# A nanobody against a Streptomyces YlxR family protein

An arginine on a loop of the target, a Streptomyces YlxR family protein, meets both the framework and the CDR2 of the starting nanobody. The structures and binding outcomes described here all come from computation, not measurement.

Target sequence: MSGRTRVQACPERTCIGCRQRSARDDLLRAVVIEGRCVPDPRGTLPGRGAYVHPVPACYELAVRRRAFPRAYRTQGPLDTGELARLIGRAEAQETHQT

Starting nanobody: QVQLVESGGGLVQAGGSLRLSCAASGRTSGIKNTGWFRQAPGKEREFVAVVNLLFDLTDYAHSVKGRFTISRDNAKNTVYLQMNSLKPEDTAVYYCAVSHGLMSDGRWDYWGQGTQVTVSS

Co-folded model of the target and the binder:
């Protein structure tokens, strides 16, 4: 076992849509601000974060399963439209470049 | 393995402008973020600007907002920092860095060598 190097691994988080664990760096963080689910790709916004793969399938699963209110432990209505728009924009860019 | 080369630094009078370039080469596929950082003598390296290439979002340090603009040319694998209304406080070595992660919160995989910017009063 000589020569083993300890490498600081990227933390893992669970995608709230598909429920698979992924490296945090592959997931989009979002927090709740005044009833809005706000994307936080810089990780600078305070509060409990939820993480989701930035693809429509995972977003739609999270919505269908009511995963956003559960992840934030809130009972009020949540507006996830900002998150949906970013995910749609990212998909359009990948499709256009493919 | 990604190599980053900054260019465009120099000496400029206060109020002047410079445009920095960060040219990326090597295994550049999958880069999600390109950022600019700076370090003045005796100070810690600080964030200046970032472009998230997947979401096409930009952000800036408060101290440079309104004066600096980050932009990109994907055909050349190059990101630019247009610096206007330069102040002596902007004097530093400027570095670019890239990240393969979606988050741009401090995990920067590769760094350039830096280019000196000196703003004289």

Numbering is sequential along each chain, with no antibody scheme. That arginine is the target's Arg42, which touches binder Phe47 and Val50 and forms a salt bridge with binder Asp59. Each candidate makes one or more swaps in the working design, the best binder so far, and is compared with it.

## CDR3 and CDR2 across the site

Q: Would G101M strengthen the binder's grip on the target?

A: No, the predicted grip weakens. Gly101 in CDR3 only grazes target Asp25, and with methionine no reliable pose emerges, so contacts cannot explain the loss. The starting design stays.

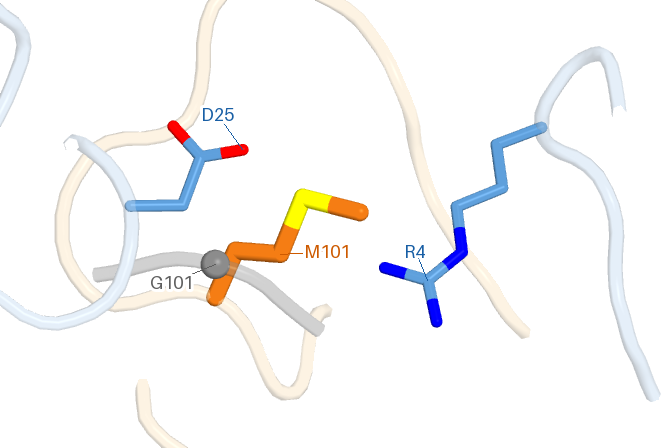
G101M near target Arg4 and Asp25, with the old side chain gray, the new one orange and target residues blue. These views use one predicted model apiece and draw its polar contacts as dashes; only those that persist from model to model count as bonds in the text.

Q: After G101W, M103R and D105G together, does the binder bind more or less avidly?

A: Far more avidly, the modelling suggests. Trp101 packs against target Asp25 and Asp26. Where Met103 touched target Arg29 and Pro41, Arg103 makes a salt bridge and a backbone hydrogen bond with Asp25 and bonds to the Gly43 backbone, despite lying near the positive Arg24. Gly105 gives up a salt bridge to Arg24. This candidate cannot apportion credit among the swaps, but it becomes the working design.

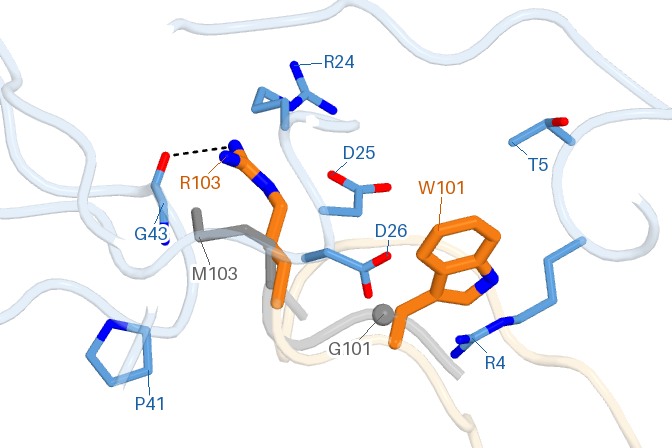
M103R and G101W with target Arg24, Asp25, Asp26 and Gly43.

Q: Does the F55E candidate outperform the working design?

A: No, its predicted binding is far poorer. Phe55 in CDR2 rests on target Leu28, Pro41, Pro54, Leu86 and Ala90. Glutamate yields no trustworthy pose, probably because a charge is costly to bury in this nonpolar patch.

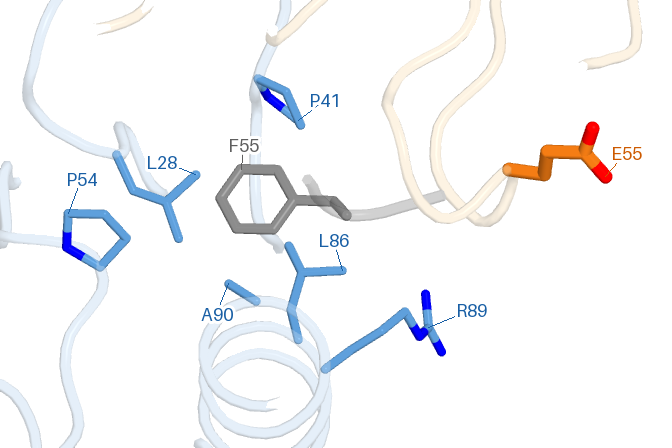
F55E laid onto the earlier pose, with target Leu28, Pro54 and Leu86.

Q: How is binding affected by R103P?

A: Very negatively, by prediction. The complex no longer models convincingly. Proline has neither the charge to pair with target Asp25 nor a backbone NH to donate, and either lack could matter.

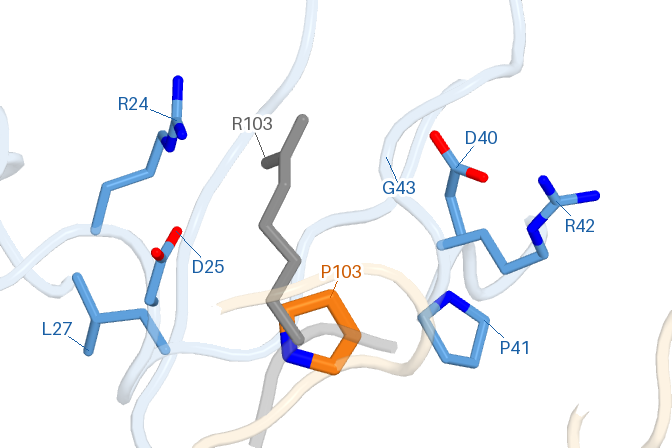
R103P laid onto the earlier pose, with target Arg24, Asp25 and Gly43.

## CDR3 along target Asp25 and Pro41

Q: Would R107P strengthen the grip?

A: Yes, the computed grip strengthens. Arg107 touched target Cys10 and formed a salt bridge with Asp25, whereas Pro107 simply packs against Asp25. Binder Ser104 gains packing on target Pro41, while Phe55 loses it and Arg103 leaves target Gly43. Proline may steady the loop, and with Arg103 already paired to Asp25, another arginine may be dispensable. The swap is carried forward.

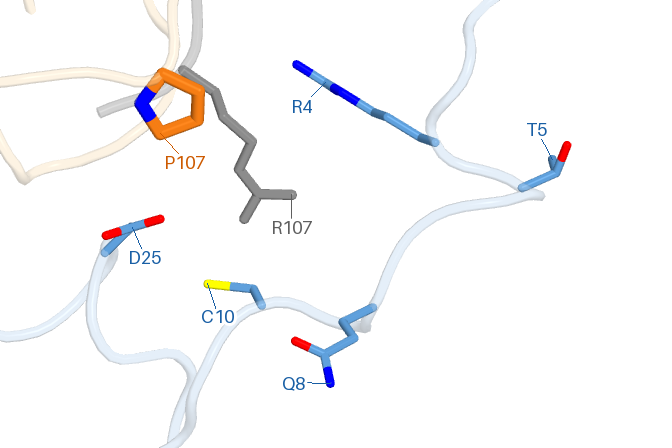
R107P with target Cys10 and Asp25.

Q: After W101G, is binding more or less avid?

A: Far less avid, the prediction says. The ring's packing on target Asp25 and Asp26 shrinks to a faint touch on Asp25. Binder Arg103 also loses its backbone bond to Asp25, and Ser104 and Pro107 lose packing, so tryptophan seems to help seat the whole loop.

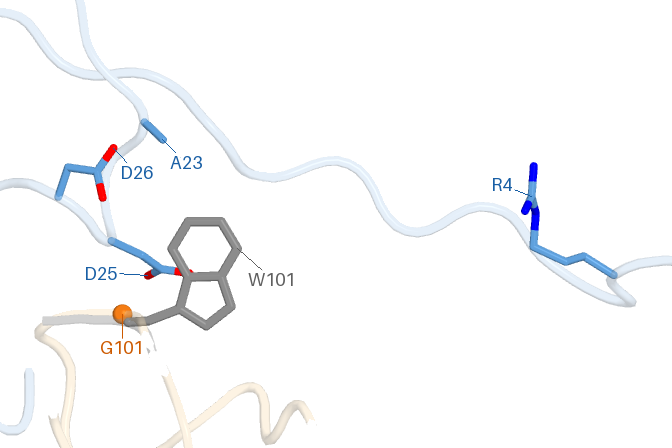
W101G with target Asp25 and Asp26.

Q: Does S104Y outperform the working design?

A: No, it is expected to bind far worse. Ser104 packs on target Pro41 and Arg42, with a backbone hydrogen bond to Pro41. Tyrosine keeps only the Arg42 contact, and binder Phe47 loses its own. A new hydrogen bond from binder Arg72 to target Gln93 does not compensate. The ring may be too bulky here.

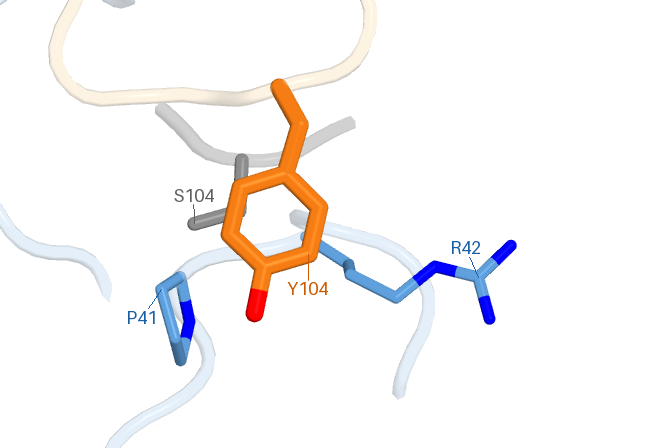
S104Y with target Pro41 and Arg42.

Q: How is binding affected by W101G, L102I and S104R together?

A: Predicted binding falls sharply. These positions held target Asp25 through Leu28, plus Pro41, Arg42 and Pro54, and now no dependable pose appears. W101G is damaging alone, so the other swaps cannot be judged.

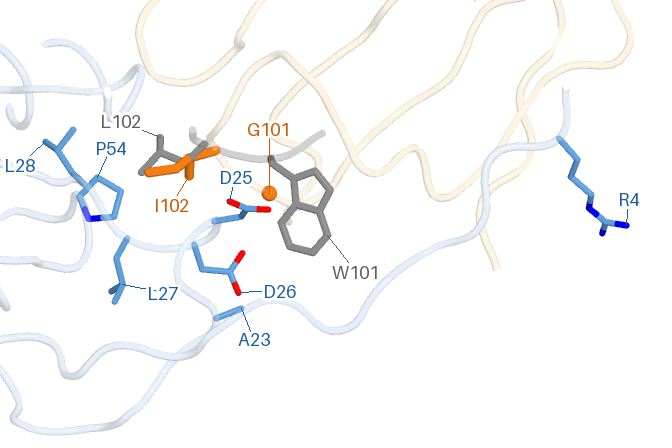
L102I and W101G with target Asp25, Asp26, Leu27 and Leu28.

Q: Would W101S strengthen the grip?

A: No, the modelled grip is much weaker. Serine gains a hydrogen bond to target Asp25 but drops Asp26. Binder Leu102 loses target Leu28, and Arg103 loses its backbone bond to Asp25. A small polar group apparently cannot replace the broad ring.

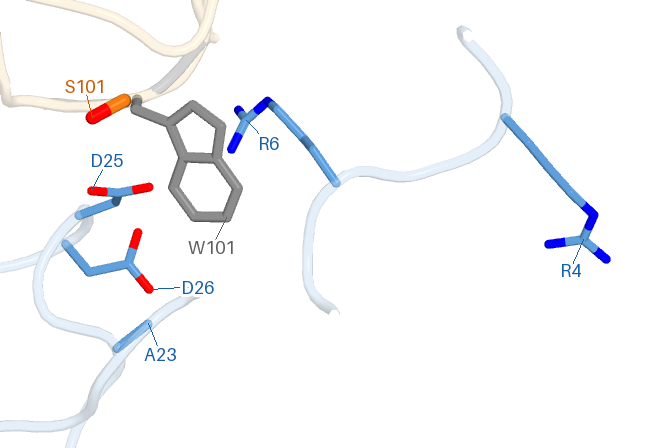
W101S with target Asp25 and Asp26.

Q: After L102A, is binding more or less avid?

A: Much less avid, as computed. Leu102 bonds backbone to backbone with target Asp25 and packs on Asp26, Leu27, Leu28 and Pro54. Alanine gives no credible pose. It could still make the backbone bond, so the missing nonpolar bulk is the likely cause.

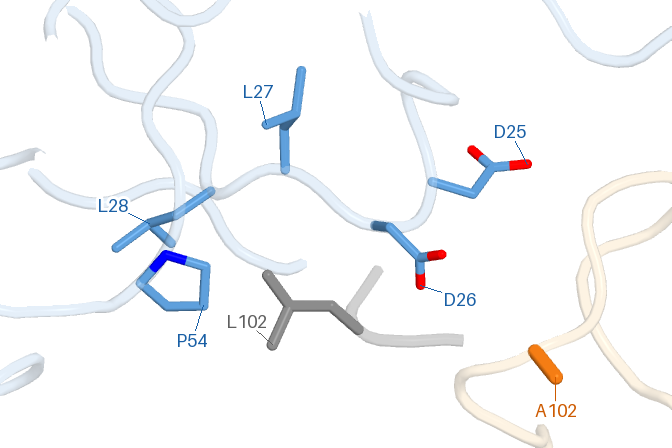
L102A laid onto the earlier pose, with target Leu27, Leu28 and Pro54.

Q: Does combining W101G, R103M and P107R outperform the working design?

A: No, it falls far behind in predicted binding. Gly101 and Arg107 merely brush target Asp25. Met103 touches Asp25, Arg29 and Pro41 but lacks arginine's salt bridge and hydrogen bonds. Only D105G now separates this candidate from the start, so that swap alone does not deliver the accumulated gains.

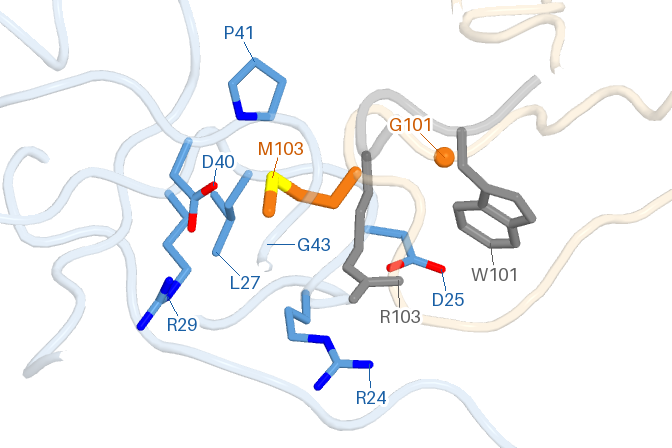
R103M and W101G with target Asp25, Arg29 and Pro41.

## CDR3 between target Arg24 and Arg42

Q: How is binding affected by R103Y?

A: It suffers greatly in the prediction. In the working design, Arg103 pairs with target Asp25 and hydrogen-bonds to the Arg42 backbone. Tyrosine, large but uncharged, leaves the pose uncertain, suggesting that size is not enough.

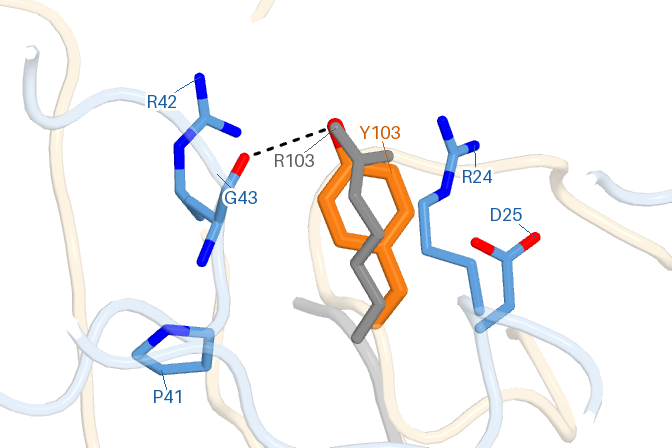
R103Y with target Asp25 and Arg42.

Q: Would R103L strengthen the grip?

A: No, the expected grip is far weaker, and no reliable pose is found. Leucine removes the like charge beside target Arg24, but also the salt bridge to Asp25, which seems to matter more.

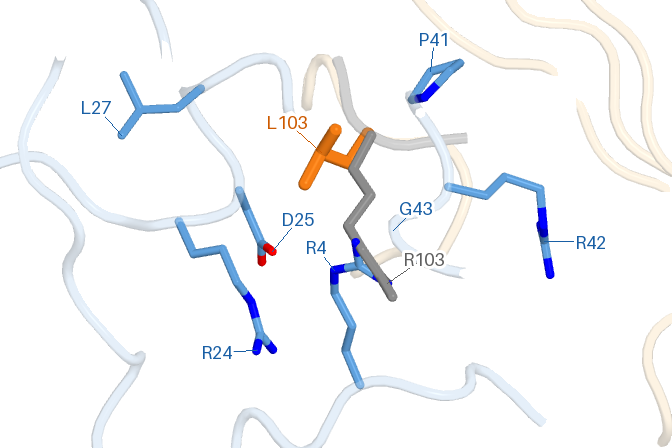
R103L with target Arg24 and Asp25.

Q: After G106K, is binding more or less avid?

A: Far less avid, according to the model. Gly106 hardly meets target Asp25, and lysine produces no convincing complex. The contacts offer no explanation, though the loop may need glycine's flexibility.

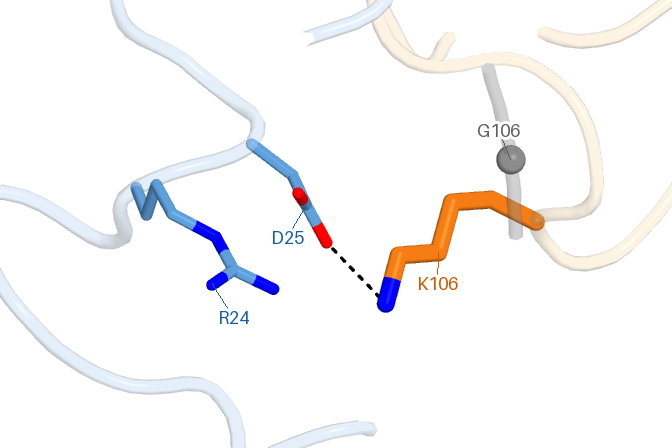
G106K with target Arg24 and Asp25.

Q: Does R103N outperform the working design?

A: No, its computed binding is much worse, again without a dependable pose. Asparagine can hydrogen-bond, but it is short and neutral, and probably cannot link target Asp25 to the Arg42 backbone.

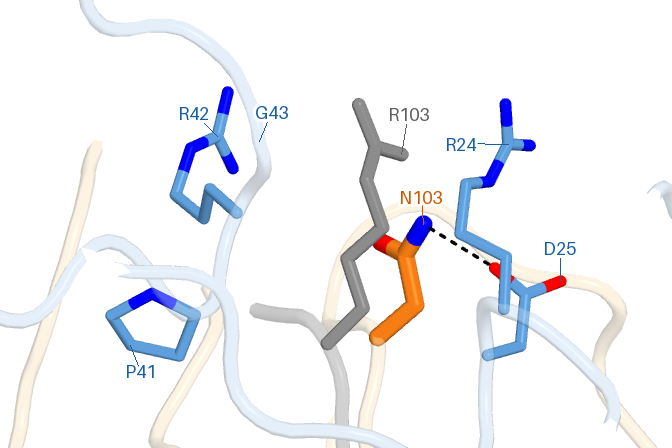
R103N with target Asp25 and Arg42.

Q: How is binding affected by G105D?

A: The predicted effect is strongly negative. Gly105 lightly touches target Pro41 and Arg42. Aspartate paired with target Arg24 in the starting design, yet restoring it leaves no trustworthy pose. The remodelled loop may require a shape that glycine adopts more easily.

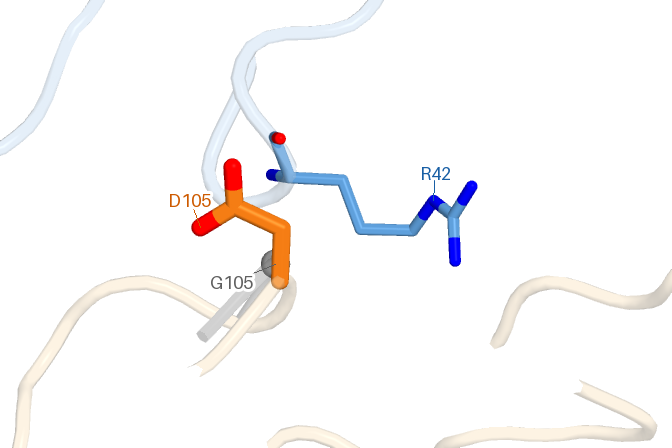
G105D with target Arg42.

## CDR2 against the target's Leu86 helix

Q: Would F55L strengthen the grip?

A: Yes, predicted binding strengthens. Phe55 packed on target Leu28, Pro54, Leu86 and Ala90, with a backbone hydrogen bond to Arg89. Leu55 touches just Pro41 and Leu86. This smaller footprint does not explain the gain, though leucine, unlike glutamate, keeps the position nonpolar. The swap joins the working design.

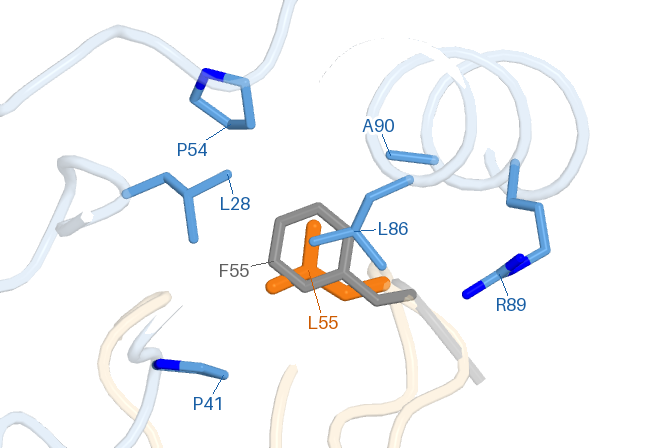
F55L with target Leu28, Pro41, Pro54 and Leu86.

Q: After L57W, is binding more or less avid?

A: More avid, the model indicates. Tryptophan keeps leucine's contacts with target Pro41 and Leu86 and also reaches Arg42, while binder Asp56 gains packing on target Arg89. An aromatic face suits both proline rings and arginine side chains, which may account for the improvement. This swap is kept.

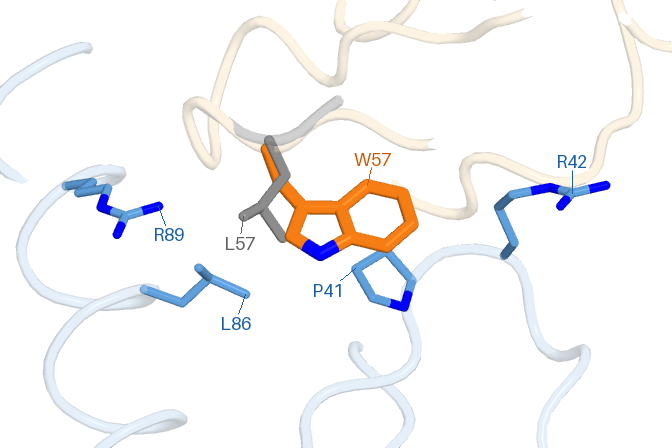
L57W with target Pro41, Arg42, Leu86 and Arg89.

## The whole interface

The best design overall carries F55L, L57W, G101W, M103R, D105G and R107P. It is predicted to bind far better than the start, with a confidently modelled interface.

Final nanobody: QVQLVESGGGLVQAGGSLRLSCAASGRTSGIKNTGWFRQAPGKEREFVAVVNLLLDWTDYAHSVKGRFTISRDNAKNTVYLQMNSLKPEDTAVYYCAVSHWLRSGGPWDYWGQGTQVTVSS

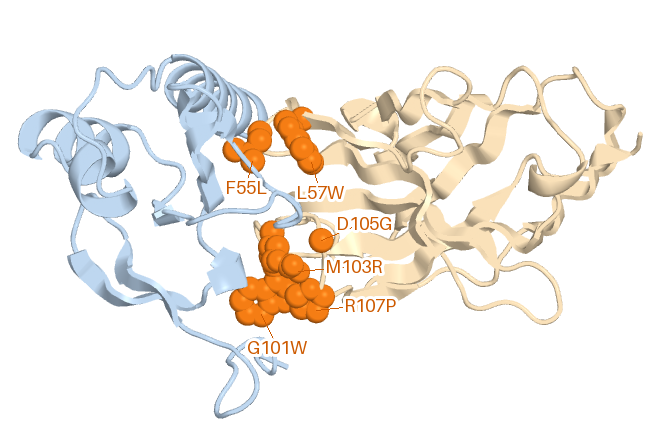
The final complex, with the target pale blue, the binder pale orange and side chains that differ from the start as orange spheres.

The predictions favor a CDR3 gathered around target Asp25: a broad aromatic ring at binder position 101, leucine at 102 reaching target Leu27, Leu28 and Pro54, and arginine at 103 supplying a salt bridge. They favor small residues next, with Ser104 bonding to the target's Pro41 backbone and glycines at 105 and 106, followed by Pro107.

In CDR2 they favor nonpolar side chains over target Pro41 and Leu86, with leucine at 55 and tryptophan at 57. Binder Phe47, Val50 and Asp59 also hold target Arg42, though none of them is varied here.

The changes that the predictions disfavor are shrinking binder positions 101 or 102, putting a neutral residue at 103, adding bulk at 104, and introducing glutamate at 55, aspartate at 105 or lysine at 106.